Fitting a minibinder to an IS200-like transposase domain

The chemical problem at this site was to cover a mixed surface. Aromatic and aliphatic side chains lay among histidines, lysines and amides, so a binder had to bury greasy patches without stranding the polar groups beside them. The target was a bacterial transposase IS200-like domain-containing protein, and the binder was a helical miniprotein of 66 residues. All structures and binding outcomes here were computer predictions, not measurements.

Target sequence: MTAPKHRTAPVISYFVTTKCWQGRTVFQVPENAEILISSLFHYREKKAYLLHEFVVMPNHPHLLLTPTTTTSLEKAIQLIKGSSSYQIHKECNQKMEIWQQGFYDWTIRDVNDWRTKVEYIRMNPVRVKLVQKPQDWPYSSGAGQFTLDPMPSKYSQRASGAEAQITSSATPELKLRPPKEQHG

Starting binder: MLVRRFSPEERRRLLRALDSGDPAAFEEMLAEIRRAMGGRVSPEELFEAVMELIDESSFRRRRRRR

Computed backbone of the complex, before any changes:
């Protein structure tokens, strides 16, 4: 273990939503949902992020994740979308556009916010009447068959001054992260 | 349900703003939602309204078959 850095970058968790192109229900096809889940766990294993919760709805996923210090949120989402798009085209012999450009995120500020977003993700299939119980939606962390990363300890503690300033100084808001411009 | 304050036509327009991925369209959509809710909407309520729009878009296909 090297220690060239004497401080740790801030640990910040995000609730993320990205939509399929034009609202297409790409993930109503079970194989496509499974491809997306495989992409989520592939990049978790590659240490691009911690993965805490997810749900794959017919035309959008919701994710709760914490990018690692080597991967930006934007890069993490690009990896997931690029890999899943490639695999869907390859395995399903489809050439249609899969993803809307950009994504929406919400910065998790405290443990109550965390719990609210966990509940939102797990109950989403029930709320839209896809299933009666959250564990009955197989394309979700609520199904109980997935190995997930625990809540970062910063959200279970009284915030220190520095950490509190970083997470609480940002006014909570839903943000749109547009696609990257075509330039270097 | 905060989103139920919009007509079906208005909701389709708001959904098109979401589908565009355009930051200016997104901000205008948020401003419109705030106005419809009396201008006193918390960031959390605004988050929930947008998520409800997104969730209804996946649900809307089934309703149309009625």
């Amino acid at each position: 273990m090297t220690a060239p850095k004497h401080r740790t970058a801030p640990v910040i968790s995000y609730f993320v939503t990205t939509k399929c192109w034009q609202g297409r229900t790409v993930f109503q096809v079970p194989e496509n949902a499974e491809i997306l889940i495989s992409s989520l766990f592939h990049y978790r294993e590659k240490k691009a992020y911690l993965l805490h919760e997810f749900v794959v709805m017919p035309n959008h996923p919701h994710l709760l994740l914490t990018p690692t210090t080597t991967t930006s949120l934007e890069k993490a989402i690009q990896l997931i979308k690029g890999s899943s798009s490639y695999q869907i085209h390859k395995e399903c012999n489809q050439k249609m556009e899969i993803w809307q450009q950009g994504f929406y995120d919400w910065t998790i500020r405290d443990v109550n916010d965390w719990r609210t977003k966990v509940e939102y993700i797990r109950m989403n299939p029930v709320r839209v009447k896809l299933v009666q119980k959250p564990q009955d939606w197989p394309y979700s962390s609520g199904a109980g068959q997935f190995t997930l990363d625990p809540m970062p300890s910063k959200y279970s503690q009284r915030a220190s001054g520095a950490e509190a300033q970083i997470t609480s100084s940002a006014t909570p808001e839903l943000k749109l992260r547009p696609p990257k411009e075509q330039h270097g | 349900m905060l989103v139920r304050r919009f007509s079906p036509e208005e909701r389709r327009r708001l959904l098109r703003a979401l589908d565009s991925g355009d930051p200016a369209a997104f901000e205008e959509m948020l401003a419109e939602i705030r106005r419809a809710m009396g201008g006193r909407v918390s960031p959390e309520e605004l988050f929930e309204a947008v998520m409800e729009l997104i969730d209804e878009s996946s649900f809307r296909r089934r309703r149309r078959r009625r």

Each trial made one mutation in the running best, which at first was the starting binder.

Trial 1 was Phe59→Val, in the binder's third helix. Put simply, it was predicted to make the binder stick more tightly. Phenylalanine had rested against target Val128, and valine kept that contact, so a small hydrophobic group appeared to be enough there. The contacts did not explain the gain, especially as binder Leu18 and Asp55 each lost an interaction. The mutation was carried forward.

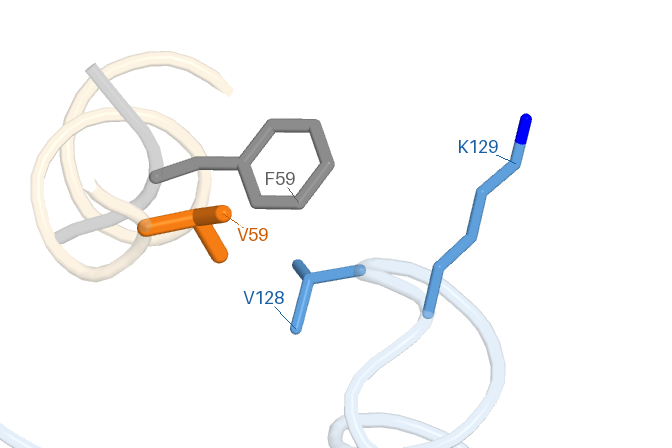
Phe59→Val near target Val128 and Lys129, with the old side chain gray, the new one orange and target residues blue. The close-ups each come from a single predicted structure, whose polar contacts are dashed; only those that persist from model to model count as bonds in the text.

Trial 2 tested Phe47→Tyr, also in the third helix. In silico, affinity declined relative to the running best. Both rings lay against target Phe15, Trp106, Lys117 and Leu174, but binder Met51 lost touch with Leu174. The added hydroxyl found no hydrogen-bond partner on the target, and may have been costly to accommodate in such greasy surroundings.

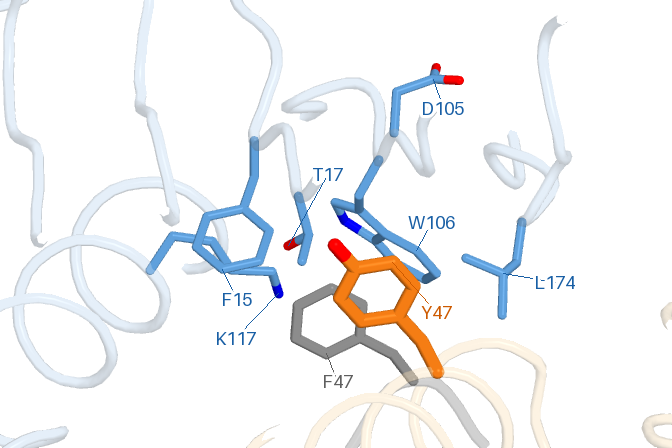
Phe47→Tyr among target Phe15, Trp106, Lys117 and Leu174.

Trial 3 moved one helical turn along, to Met51→Ala. With alanine in place, predicted binding fell sharply. Methionine had reached target Phe15, Thr17, Tyr120 and Leu174, whereas alanine reached only Tyr120. Binder Phe47, Ser57 and Ser58 also lost contacts. The long, flexible side chain had probably filled a hollow that a methyl group left mostly empty.

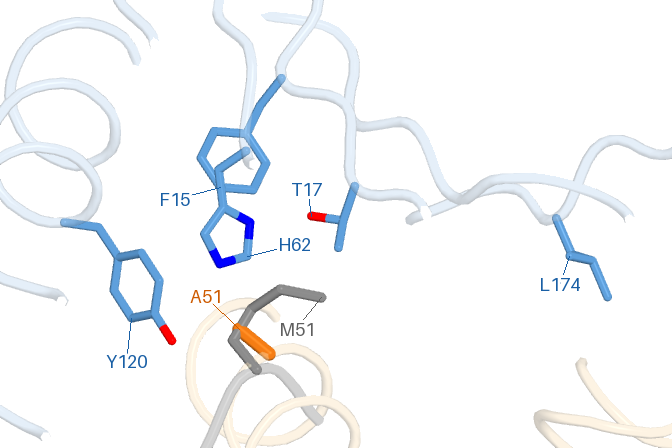
Met51→Ala with target Phe15, Thr17, Tyr120 and Leu174.

Trial 4 tried Phe26→Ile in the second helix. The model suggested that this left affinity lower than before. The ring had spanned target Tyr104, Leu174 and Leu176, while isoleucine only grazed Tyr104. Both side chains are hydrophobic, so the likely issue was reach and shape.

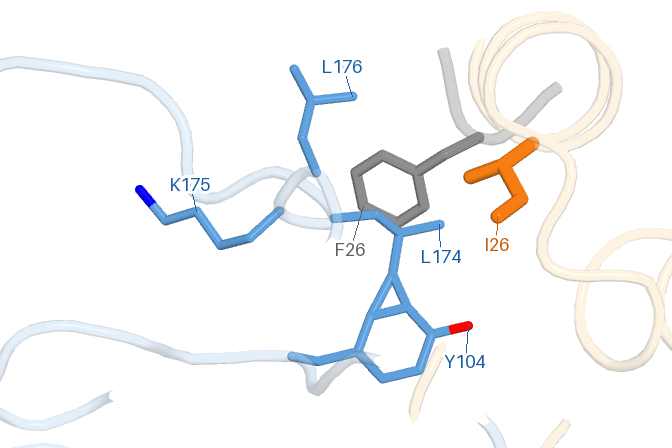
Phe26→Ile with target Tyr104, Leu174, Lys175 and Leu176.

Trial 5 was Arg62→Ala, in the binder's tail, and the predicted binding outlook was neutral. Arginine had held no lasting contact with the target. Alanine touched target Pro58 and made a backbone hydrogen bond to Gln28, while binder Ser58 left Pro58 and replaced Ser57 as the partner of target Asn59. This looked like an even trade, and the mutation was not kept.

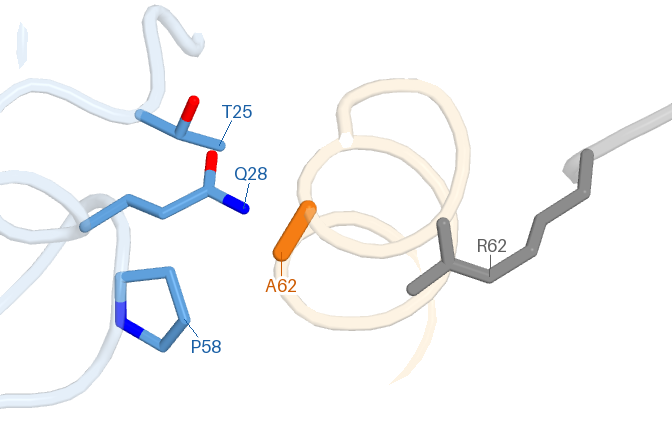
Arg62→Ala near target Thr25, Gln28 and Pro58, with the old binder laid onto the new pose.

Trial 6 introduced Leu18→Asp in the first helix, after which modelled binding deteriorated. Leucine had leaned on target Tyr104 and hydrogen-bonded to it through the backbone. Aspartate still touched and hydrogen-bonded to Tyr104 and added a salt bridge to target Lys19, but binder Asp19 lost its backbone bond to target Gln100. Stripping water from a carboxylate beside an aromatic ring may have cost more than the salt bridge repaid.

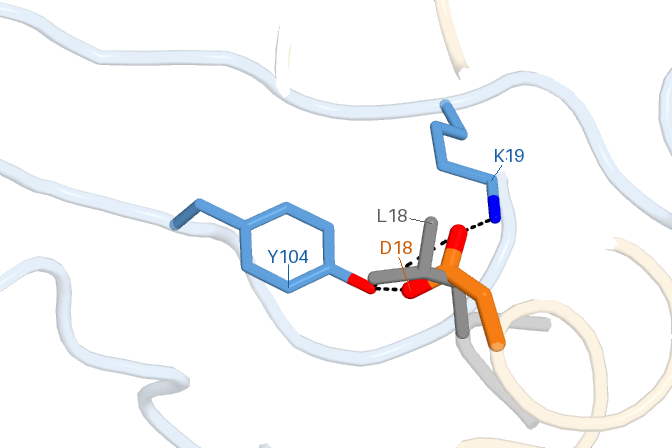
Leu18→Asp with target Lys19 and Tyr104.

Trial 7 was Ile54→Met, in the third helix. Put simply, the binder was expected to stick about as well as before. Methionine covered the same target residues, Thr17, Lys19 and His60, suggesting some freedom in side-chain shape. Next door, binder Asp55 lost its hydrogen bonds to target His60 and His62 and gained contact with Val128, at no evident net cost. Isoleucine stayed.

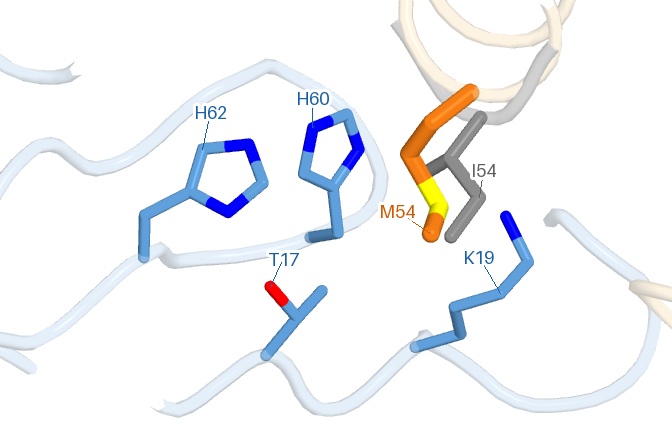
Ile54→Met with target Thr17, Lys19, His60 and His62.

Trial 8 tested Gly21→Ala, in the loop between the first two helices. In silico, affinity improved over the running best. Glycine had only brushed target Leu176, Pro178 and Pro179, whereas alanine settled against Gln101. The methyl group offered some extra surface to bury and may also have restrained the loop. This mutation joined Val59 in the running best.

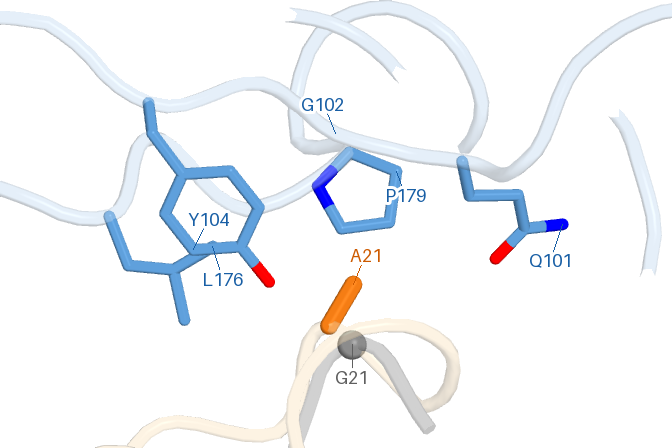
Gly21→Ala with target Gln101, Tyr104, Leu176 and Pro179.

Trial 9 repeated Phe47→Tyr, now in the Ala21 background. With tyrosine in place, predicted binding fell. The ring kept target Phe15, Trp106 and Leu174 but exchanged Lys117 for Asp105 and Leu176. Binder Pro23 lost Leu176, and Leu18 moved its backbone bond from target Tyr104 to Gln100. Here too the hydroxyl gained no bond to the target, consistent with a site that preferred a nonpolar ring.

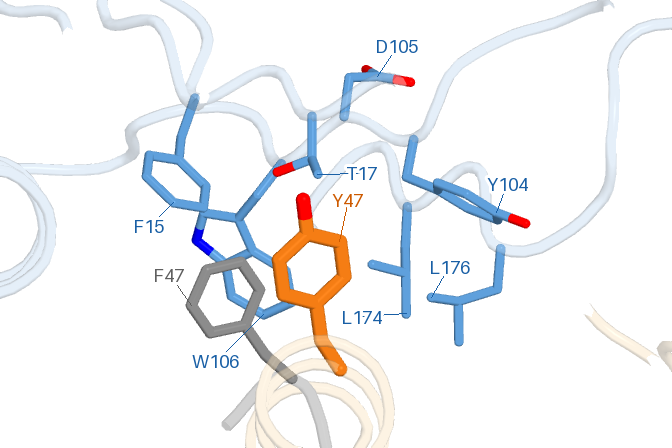
Phe47→Tyr with target Phe15, Asp105, Trp106, Leu174 and Leu176.

Trial 10 was Pro43→Ala, near the start of the third helix. The model suggested that affinity stayed where it was. Alanine sat against target Trp106 as proline had, with no changes elsewhere, so the proline ring itself seemed dispensable. With nothing gained, proline remained.

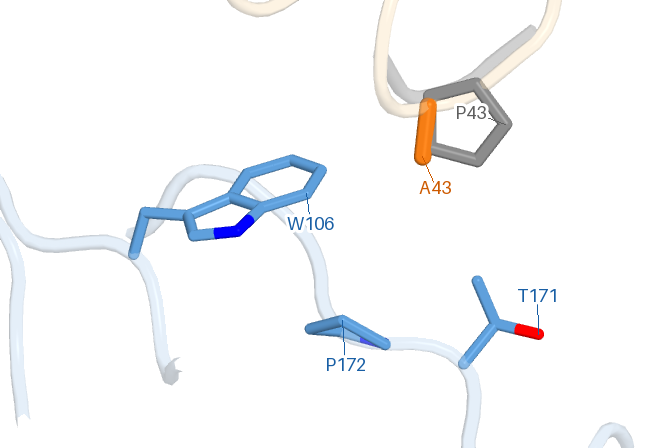
Pro43→Ala near target Trp106, Thr171 and Pro172.

Trial 11 changed the next residue, Glu44→Leu, and the predicted binding outlook was strongly negative. Glutamate had lain along target Trp106, but leucine left that ring and only skimmed Thr116. Binder Pro43 lost Trp106 too, and contacts made by Asp19 and Phe26 dropped away. An acid may have suited this spot because target Arg109, its salt-bridge partner in the starting design, was nearby.

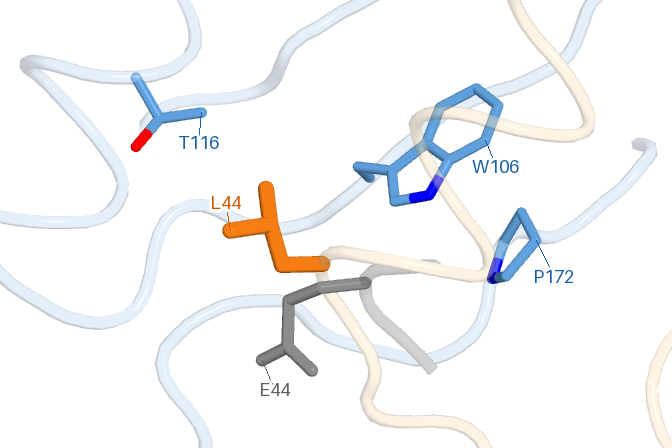
Glu44→Leu near target Trp106, Thr116 and Pro172.

Trial 12 returned to the second helix with Phe26→Leu, and modelled binding deteriorated markedly. Leucine retained target Tyr104 and Leu176 but lost Leu174 and Lys175, while binder Asp19 and Ser58 also shed contacts. Like isoleucine, it failed to reach Leu174, which suggested that a broad, flat ring was needed to span this patch.

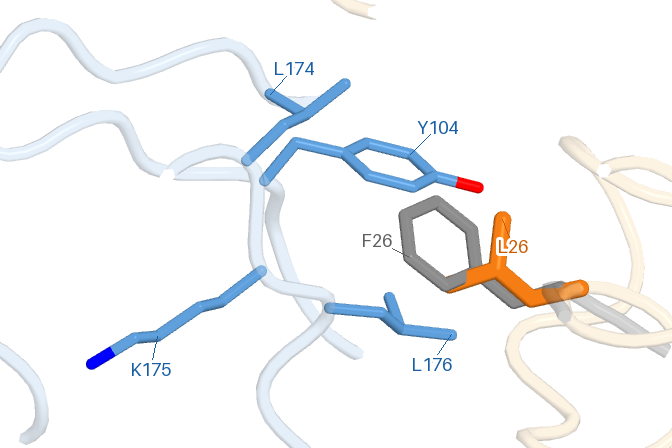
Phe26→Leu with target Tyr104, Leu174, Lys175 and Leu176.

Trial 13 was Asp55→Leu, in the third helix. Put simply, it was predicted to make the binder stick far less tightly. Aspartate had hydrogen-bonded to target His60, His62, Tyr120 and Asn124. Leucine merely touched Lys19 and His60, and the binder adopted a different pose. Although similar in shape, leucine cannot accept side-chain hydrogen bonds, so this polar cluster had probably helped set the binder's orientation.

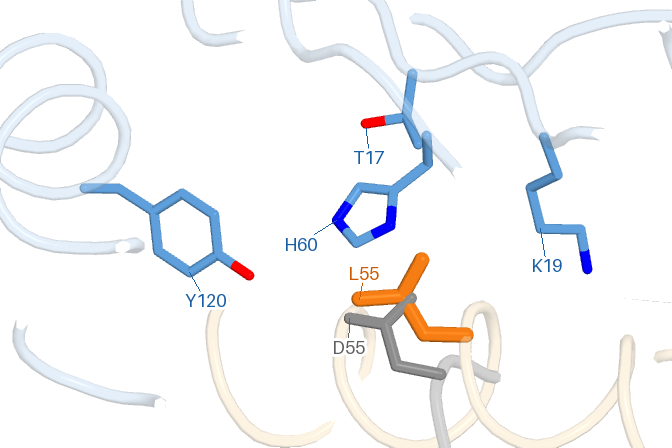
Asp55→Leu with target Thr17, Lys19, His60 and Tyr120, with the old binder laid onto the new pose.

Trial 14 tested Pro43→Ile. In silico, affinity declined relative to the running best. Isoleucine still met target Trp106, but contacts shifted farther away: binder Leu18 and Ala21 took over target Gln100 from Asp19, and Met51 lost Leu174. Since alanine had been tolerated, the bulkier branched side chain may have nudged the binder out of place.

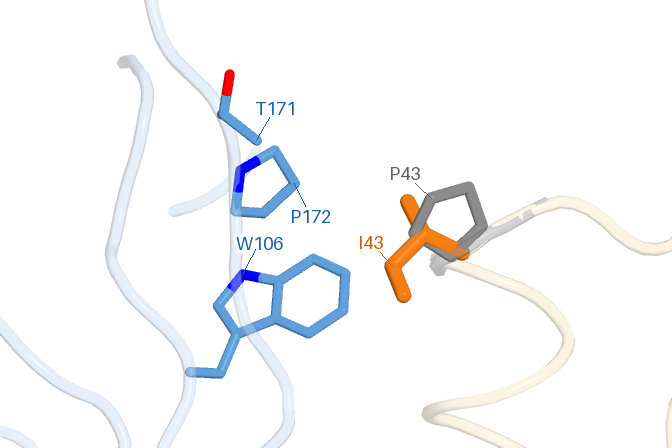
Pro43→Ile near target Trp106, Thr171 and Pro172.

Trial 15 tried Glu44→Asp. With aspartate in place, predicted binding stayed level. The shorter acid kept target Trp106 and formed a salt bridge with Arg109, but also came close to the negative charge of target Asp113, and binder Ser58 lost target Pro58. Attraction and repulsion may have roughly cancelled. Glutamate was retained, though either acid fared much better than leucine.

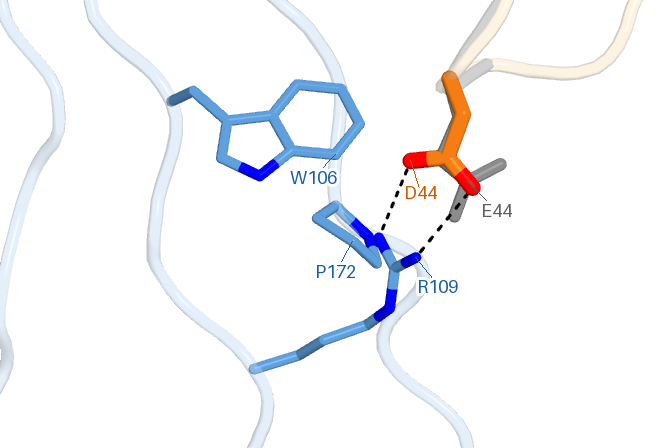
Glu44→Asp with target Trp106, Arg109 and Pro172.

Trial 16 was Asp22→Tyr, in the loop just before the second helix. The model suggested that this left affinity far lower than before. Both residues made only glancing contact with target Leu176, so the local contacts did not explain the drop. Elsewhere, binder Asp19 lost a contact with target Gln100, and hydrogen bonds from Asp55 to target His62 and Ser57 to target Asn59 disappeared. Aspartate often caps the start of a helix, so it may have been supporting the binder's own shape.

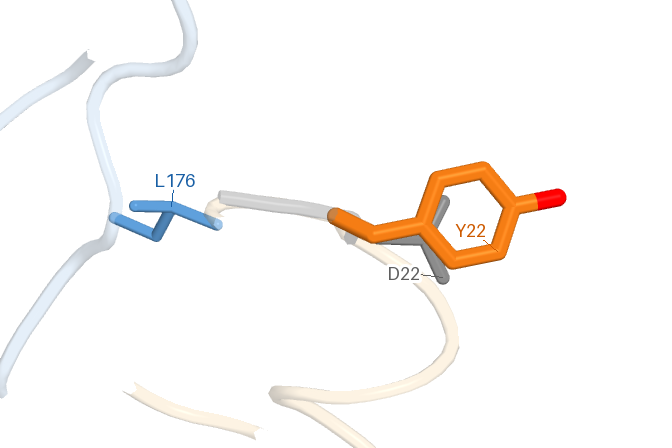
Asp22→Tyr beside target Leu176.

Trial 17 tested Asp55→Tyr, and the predicted binding outlook was strongly negative. The variant could not be placed reliably on the target, so no new contacts could be assigned. Tyrosine can hydrogen-bond, but it is uncharged and much larger. Like leucine, it presumably could not replace a compact carboxylate among target His60, His62, Tyr120 and Asn124.

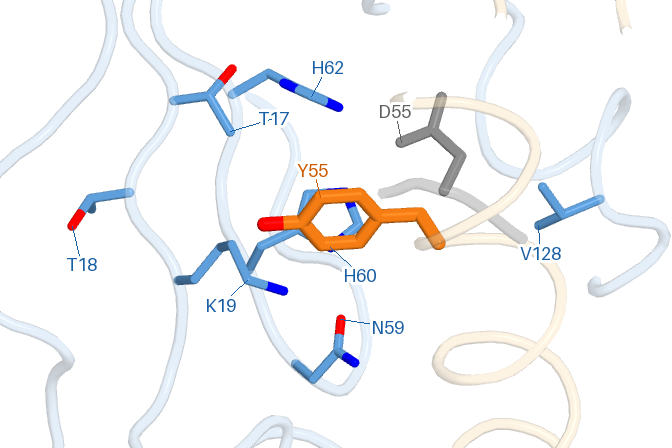
Asp55→Tyr near target Lys19, Asn59, His60 and His62, with the variant laid onto the earlier design's pose.

The best design overall came from trial 8 and carried Phe59→Val and Gly21→Ala. It was predicted to bind better than the starting binder, and its interface was modelled with confidence.

Final binder: MLVRRFSPEERRRLLRALDSADPAAFEEMLAEIRRAMGGRVSPEELFEAVMELIDESSVRRRRRRR

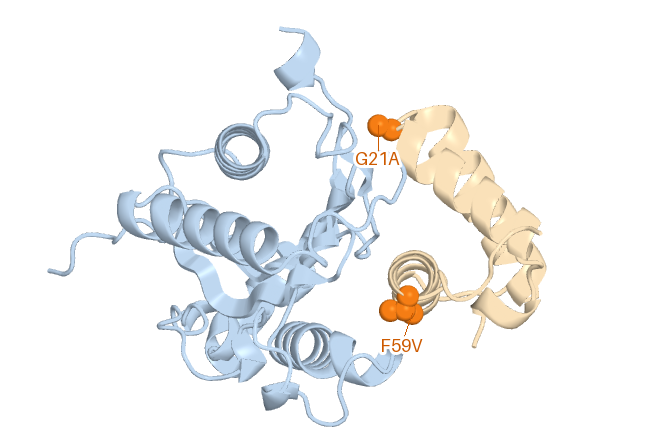
The final complex, with the target pale blue, the binder pale orange and the side chains changed by Phe59→Val and Gly21→Ala as orange spheres.

Taken together, the predictions favored a hydrophobic core anchored by a polar cluster. On the binder, that meant phenylalanine at 26 to span target Tyr104 through to Leu174 and Leu176, a hydroxyl-free ring at 47 against target Phe15 and Trp106, and a long nonpolar side chain at 51 reaching target Phe15 and Tyr120. Binder Asp55 supplied the anchor, facing target His60, His62, Tyr120 and Asn124.

Around that core, the favored binder residues were leucine at 18, aspartate at 22, either acid at 44, and compact side chains at the edges: alanine at 21, proline or alanine at 43, and valine at 59. Position 54 accepted isoleucine or methionine, and 62 accepted arginine or alanine. The predictions argued against shrinking Phe26 or Met51, adding polarity at 18 or 47, adding bulk at 43, and trading the acids at 22, 44 or 55 for large hydrophobic side chains.